# Nanobody edits against a DUF6894 domain-containing protein

The target is a DUF6894 domain-containing protein.

Target sequence: MKRYFFDLRDGDELTPDDEGLELSTMEAVQEEAARSLADMARDASRRPHNGAGHRMAIEVRDDTGPVLQAKFTFQIDRLKH

Starting nanobody, numbered sequentially along the chain: QVQLVESGGGVVQTGDSLMLSCTVSGHSFYKLNVGWFRQTPRKQREFVAAIKGFLDKTIYGNSVKGRFTVSRDNAKNMVYLRMNSLKPEDTAVYFCAVASFSVRLANLEEKADYWGQGTQVTVSS

Predicted complex (target, then binder):
């Protein structure tokens, strides 16, 4: 078991995770980050878009520094008026 | 603005189970830590349980550990408190409250940004 911190990046805004979560494998860390991306994508689909794209990430660190980063850009382009 | 609405309260018998819900309006529910608290006429507000935003981290008050379970459904913007083996001592108004994901669960009461109006739970002998 090792403690990992899952900081949320939403465009230029960073929301740090000061508490963290104990996980035993890197696979579990990746799975947690992926589940978080699904929540972020769902939330992003509920907001107005201007077509410019919306960059979001989960930035994972441990007590020694960055470990992994999961990112996506959410953008909806309307092709008909 | 975030609005919180508790539901599911009522009158039950000792030994029964009950599930409370907290519906959280607004954007970015996945970024919010949610806690349950309860208030009786005789005592100060008591911490019941809390759950981290999108992570699978929970903490419980000593008086409810093993009997109550907090969970969340981010697709529905809801947090649940399942209460098993209810006792007369569990009679209270139950409130949900939210704080930023960056707030430690143990600090949620002091740092909460929004509180619900509460739902009454009454456990008869």
């Amino acid at each position: 078991m090792k403690r990992y911190f899952f900081d949320l990046r939403d465009g230029d805004e960073l929301t740090p995770d000061d508490e963290g979560l104990e996980l035993s494998t890197m696979e579990a860390v990746q799975e947690e980050a992926a589940r978080s991306l699904a929540d972020m994508a769902r939330d992003a689909s509920r907001r107005p878009h201007n077509g410019a794209g919306h960059r979001m990430a989960i930035e994972v660190r441990d007590d020694t520094g960055p470990v992994l980063q999961a990112k996506f850009t959410f953008q909806i382009d309307r092709l008909k008026h | 603005q975030v609005q919180l609405v508790e539901s599911g309260g009522g009158v039950v018998q000792t030994g029964d189970s009950l599930m409370l819900s907290c519906t959280v309006s607004g954007h970015s529910f996945y970024k919010l830590n949610v806690g349950w608290f309860r208030q009786t006429p005789r005592k100060q507000r008591e911490f019941v349980a809390a759950i981290k935003g999108f992570l699978d981290k929970t903490i419980y008050g000593n008086s409810v550990k093993g009997r109550f379970t907090v969970s969340r459904d981010n697709a529905k913007n809801m947090v649940y408190l399942r209460m098993n083996s209810l006792k007369p001592e569990d009679t209270a108004v139950y409130f949900c409250a939210v704080a930023s994901f960056s707030v430690r669960l143990a600090n949620l009461e002091e740092k909460a940004d929004y509180w619900g109006q509460g739902t009454q739970v009454t456990v008869s002998s």

All structures and binding effects here come from computation rather than measurement.

## Step 1: K52S

K52S, in the binder's CDR2, is predicted to be severely damaging. The lysine forms salt bridges with D17 and E19 in an acidic target loop, while the serine variant has no reliable pose. Serine lacks both charge and reach, which probably explains the loss. The starting design remains the parent sequence.

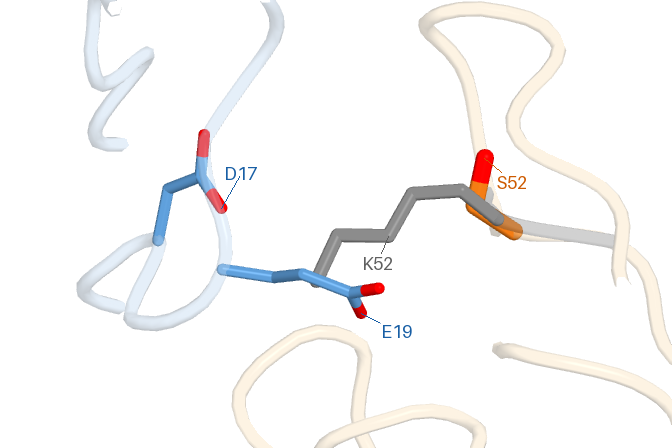
K52S near target D17 and E19, with the old side chain gray, the new one orange and target residues blue. Dashes in these pictures mark polar contacts in a single prediction; the text counts only contacts that most of the models share.

## Step 2: Y30G, K31G, S102V

With Y30G and K31G in CDR1 and S102V in CDR3, predicted affinity falls sharply. In the parent sequence, Y30 lies against target L8, D39, M40 and D43, K31 touches L8 and pairs with D10, and S102 rests on P16. The variant cannot be placed confidently. Stripping the CDR1 side chains is a plausible cause, but no edit is isolated, and none is kept.

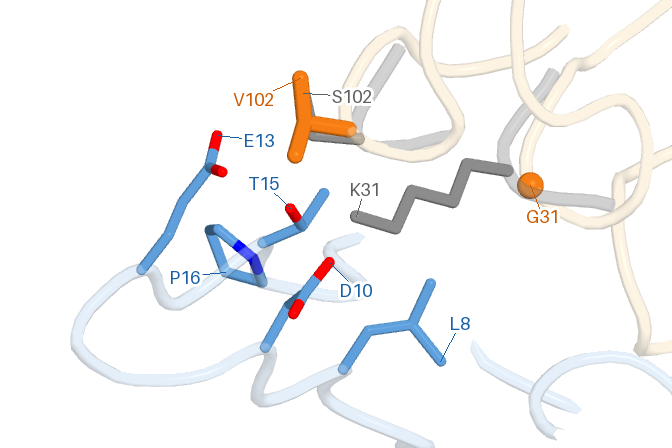
S102V and K31G, overlaid on the earlier pose, near target L8, D10 and P16.

## Step 3: S102V, R104H

The CDR3 pair S102V and R104H comes out far behind in the prediction and is dropped. Binder R104 normally hydrogen-bonds to the backbone of target D18 and leans on E19. Histidine is shorter and mostly uncharged, and valine removes the hydroxyl beside target P16. Either could matter, and there is no dependable pose to distinguish them.

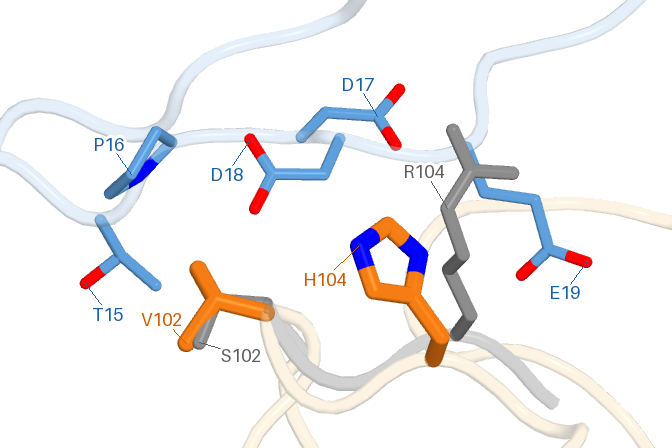
R104H and S102V, overlaid on the earlier pose, near target P16, D18 and E19.

## Step 4: F29W, K57R

For F29W in CDR1 with K57R in CDR2, the predicted effect is strongly negative. Binder F29 only grazes target D43, while K57 lies across E19 and L21, near the like-charged R3. Both replacements are bulkier and may fit poorly, although the variant's placement is too uncertain to show this. The parent sequence stands.

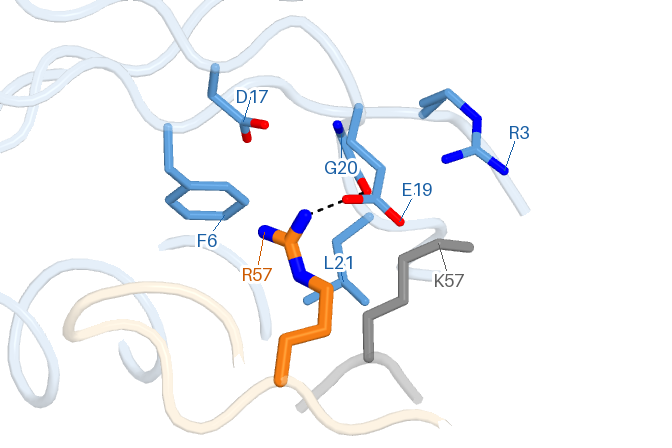
K57R near target R3, E19 and L21.

## Step 5: F29L, K31Y, F101N

Together, F29L, K31Y and F101N are predicted to be deleterious and are discarded. Tyrosine cannot reproduce K31's salt bridge to target D10, and asparagine removes the CDR3 ring that rests against target D17. Binder F29 has little contact to lose. With no trustworthy pose, the cause stays open.

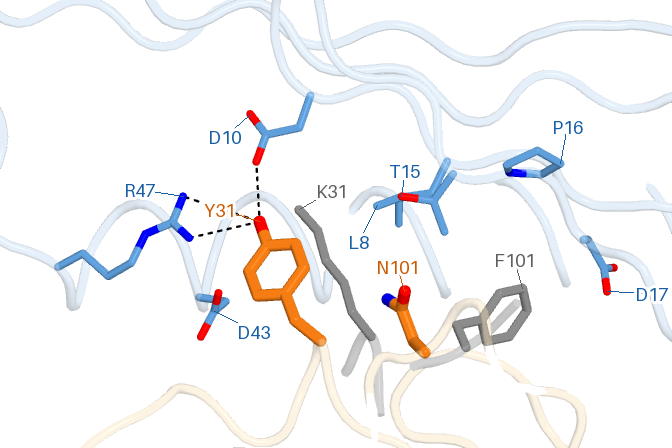
K31Y and F101N near target L8, D10 and D17.

## Step 6: S102Q

S102Q is predicted to be highly advantageous. Where serine only rests on target P16, glutamine keeps that contact and also hydrogen-bonds to D18. The backbones of binder 102 and target D18 now bond as well, and binder R104 settles against D18. A longer, neutral polar side chain apparently fastens CDR3 to the acidic loop. This variant becomes the parent sequence.

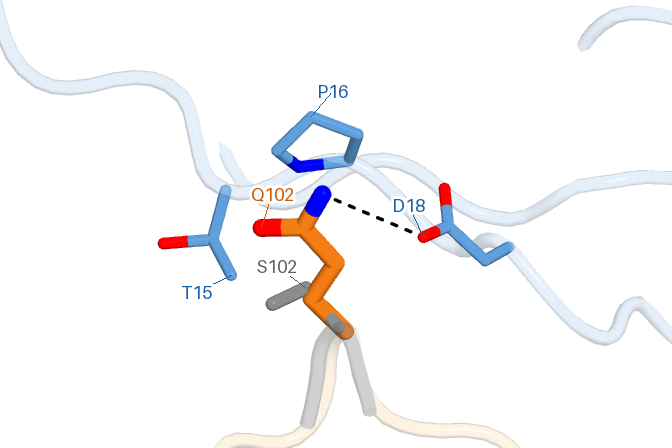
S102Q near target T15, P16 and D18.

## Step 7: K57Y, Q102S

Predicted affinity falls steeply with K57Y and Q102S. Tyrosine still covers target E19 and L21 but lacks the salt bridge that K57 makes to E19 in the current parent sequence. Serine loses the hydrogen bonds to target D18 and merely brushes the loop. Undoing step 6 could account for the result, so tyrosine cannot be judged separately. Neither edit is kept.

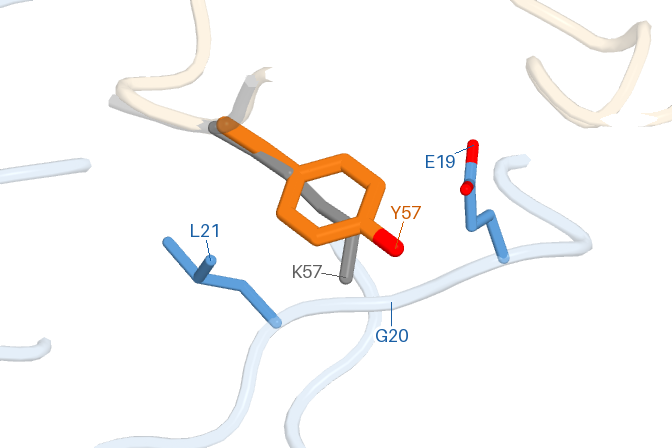
K57Y near target E19, G20 and L21.

## Step 8: K57R

On its own, K57R is predicted to be very damaging and is set aside. Arginine retains contact with target L21 but loses both the packing and the salt bridge at E19. Binder Q102 also loses its backbone bond to target D18. Since the charge is unchanged, the broad guanidinium group may simply sit poorly here, which could contribute to step 4 too.

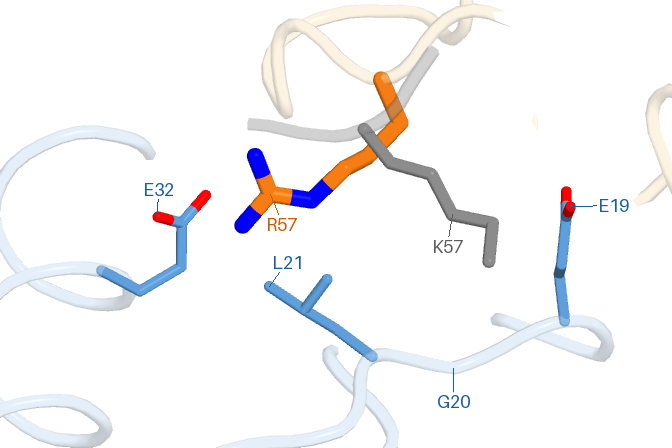
K57R near target E19, L21 and E32.

## Step 9: D56R, V103N

D56R in CDR2 with V103N in CDR3 is predicted to be neutral. Binder D56 sits near the like-charged target E32. Arginine turns that into a salt bridge and adds a backbone hydrogen bond, but now lies against the positive target R35, perhaps trading one repulsion for another. Binder K52 also loses its salt bridge to target D17. Position 103 only skims target E19 with either residue. The parent sequence is unchanged.

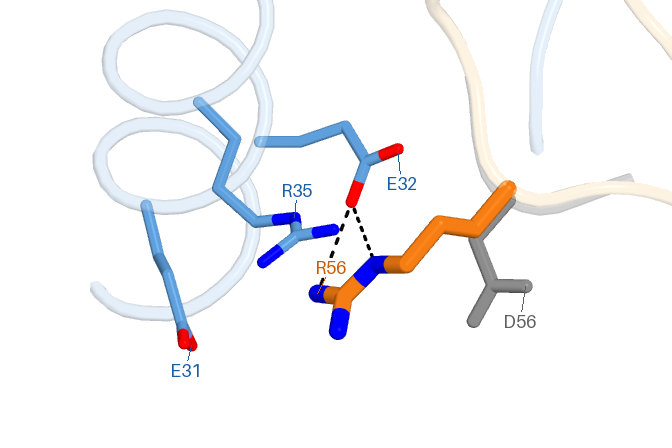
D56R near target E31, E32 and R35.

## Step 10: K52H, R104K

The predicted effect of K52H with R104K is strongly negative, and both are left out. Histidine makes no lasting target contact, giving up the salt bridges to D17 and E19. Lysine at 104 still touches target E19 but lets go of D18. Together with step 1, this suggests that position 52 needs a long, positively charged side chain.

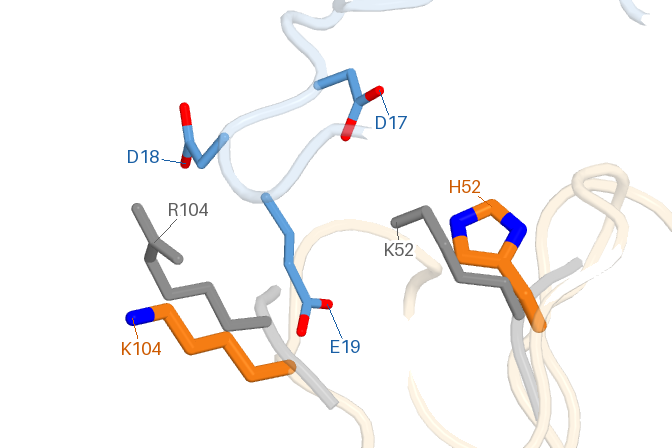
R104K and K52H near target D17, D18 and E19.

## Step 11: K31T, D56H, F101M

K31T, D56H and F101M together come out far behind in the prediction. Threonine loses the salt bridge to target D10 and most contact with L8. Histidine hydrogen-bonds to target R35, and methionine shifts from target D17 to L8 and T15. Binder K52's salt bridge to D17 and Q102's backbone bond to D18 also disappear. The losses seem to outweigh the gains, and the whole set is dropped.

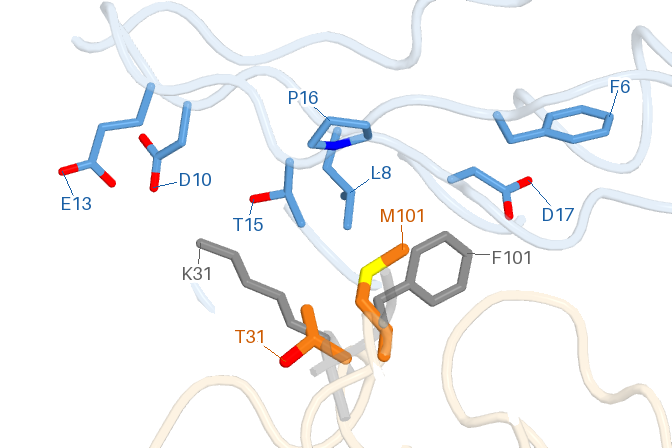
F101M and K31T near target L8, D10, T15 and D17.

## Step 12: R104K

R104K alone is predicted to be tolerated, with no clear gain, so the parent sequence keeps arginine. Lysine lies against target D18 and E19 as arginine does, without the hydrogen bond to the D18 backbone. That bond appears dispensable, which points to K52H as the main problem in step 10.

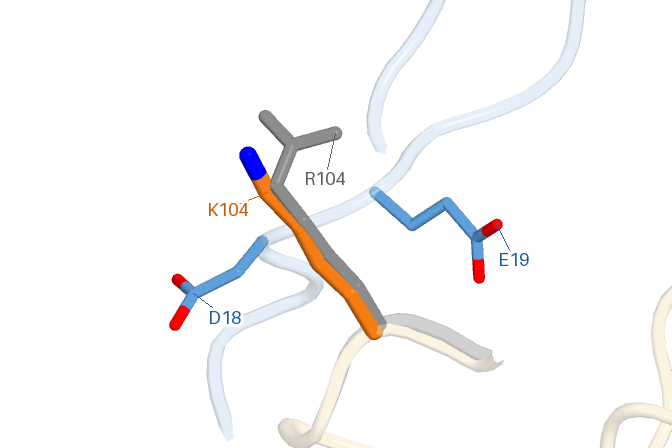
R104K near target D18 and E19.

## Step 13: Y30F

Y30F leaves predicted affinity about level and is not adopted here. The ring still meets target L8, D39 and D43, and exchanges M40 for M56. The tyrosine hydroxyl seems to add little on this partly hydrophobic patch.

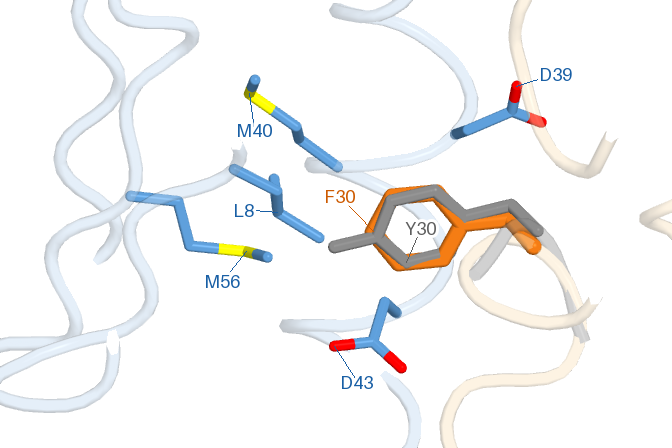
Y30F near target L8, D39, M40, D43 and M56.

## Step 14: Y30K

Y30K is predicted to be severely deleterious and is discarded. The ring's contacts with target L8, D39, M40 and D43 give way to a complex with no well-defined pose. Despite the nearby aspartates, the site apparently prefers a broad nonpolar surface to a positive charge.

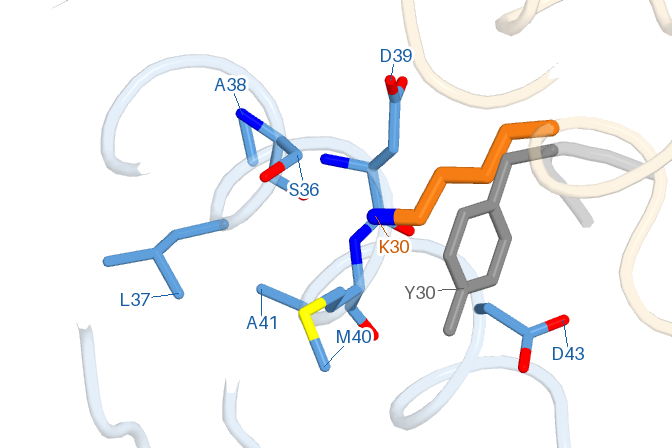
Y30K, overlaid on the earlier pose, near target D39, M40 and D43.

## Step 15: Y30L, Q102K

With Y30L and Q102K, predicted affinity falls a long way. Leucine keeps target D39, M40 and D43 but misses L8, and binder S28 loses its hydrogen bonds to D43. Lysine at 102 hardly reaches target P16 and D18 and forms none of glutamine's bonds, so an opposite charge seems no substitute for them. Either edit could be responsible, and neither carries forward.

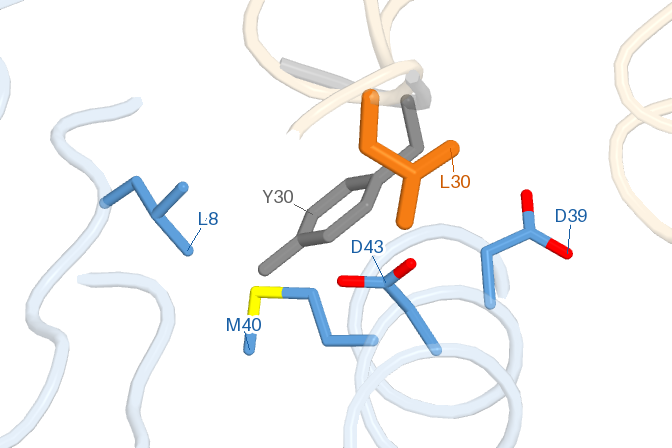
Y30L near target L8, D39, M40 and D43.

## Step 16: Y30F, D56T, K57L

The combination of Y30F, D56T and K57L comes out ahead in the prediction and becomes the parent sequence. Phenylalanine keeps tyrosine's contacts and adds target M56. Threonine removes the negative charge beside target E32 and hydrogen-bonds to both E32 and R35. Leucine covers target E19 and L21, giving up the salt bridge but also the like charge near R3.

Since Y30F alone is neutral, the gain probably comes from one or both CDR2 edits. A positive charge at 57 is evidently not required in this setting.

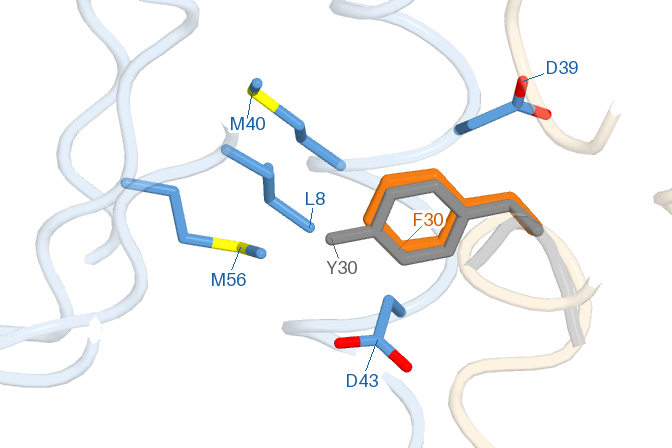
Y30F near target L8, M40, D43 and M56.

## Step 17: F54L, F101Y

Predicted affinity rises with F54L in CDR2 and F101Y in CDR3, and both join the parent sequence. Leucine keeps target L8 and S36, and trades the strand residue I58 for D39 and M40 on the helix. Tyrosine keeps target D17, adds L8 and T15, and hydrogen-bonds to the F6 backbone, plausibly through its new hydroxyl. Binder F30 gives up target D39 and M56, and K31 leaves L8. The repacking appears favorable overall, but the credit cannot be divided.

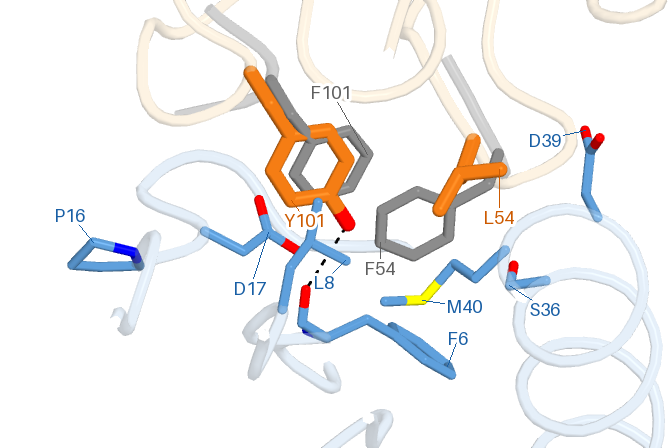
F54L and F101Y near target F6, L8, D17, S36, D39 and M40.

## Step 18: F30Y

Restoring tyrosine with F30Y is predicted to be neutral. Both rings contact target L8, M40 and D43, again suggesting that the hydroxyl matters little. The parent sequence retains phenylalanine.

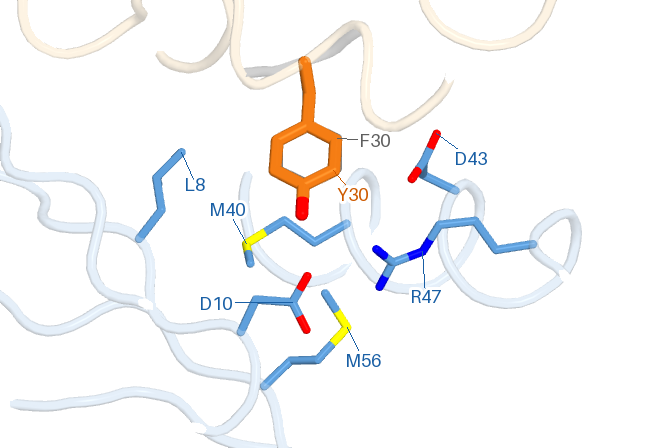
F30Y near target L8, M40 and D43.

## Step 19: L55V

For L55V in CDR2, the predicted effect is negative, so leucine stays. Both side chains touch target F6 and L21, and the neighboring contacts show a mix of gains and losses, leaving no clear explanation. The shorter valine may fill this hydrophobic spot less fully.

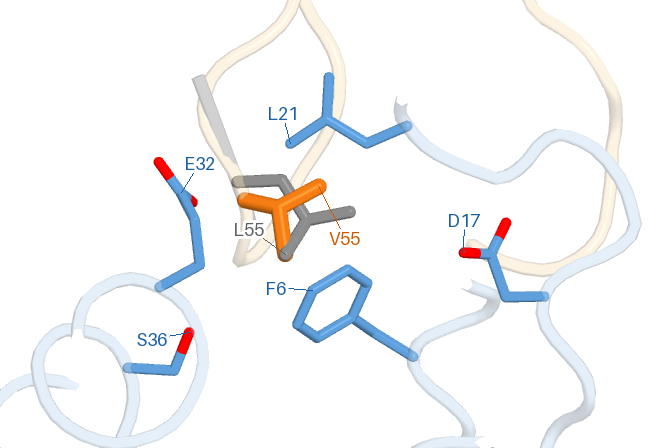
L55V near target F6 and L21.

## What the predictions favor

The best design comes from step 17 and carries Y30F, F54L, D56T, K57L, F101Y and S102Q. It comes out far ahead of the start in the prediction, with a confidently modelled interface.

Final sequence: QVQLVESGGGVVQTGDSLMLSCTVSGHSFFKLNVGWFRQTPRKQREFVAAIKGLLTLTIYGNSVKGRFTVSRDNAKNMVYLRMNSLKPEDTAVYFCAVASYQVRLANLEEKADYWGQGTQVTVSS

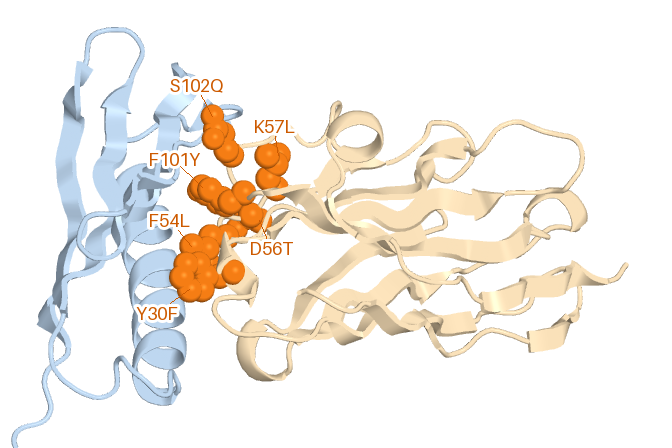
The final complex, with the target pale blue, the binder pale orange and the side chains that differ from the start as orange spheres.

Along the target's acidic loop, the predictions favor lysine at binder position 52 to pair with D17, and glutamine at 102 to hydrogen-bond with D18, the largest gain from a single edit. Arginine or lysine suits 104, while binder L105 makes a backbone bond to target E19.

Over target F6, L8, L21 and M40, they favor an aromatic ring at binder 30 and leucine at 55. Leucines at 54 and 57 and tyrosine at 101 also fit, though each is supported only in combination. The same caveat applies to threonine at 56, a neutral partner for the oppositely charged target E32 and R35.

At the edges, binder K31 pairs with target D10 and E13, and every variant replacing it fares worse, always alongside other edits. Binder S28, N74 and A75 hydrogen-bond to target D43, D39 and R46 respectively, but are never varied.

The predictions argue against serine or histidine at binder 52, lysine at 30, arginine at 57, valine at 55 and giving up glutamine at 102. Although much of this target surface is acidic, positive charge appears useful only where the side chain also fits.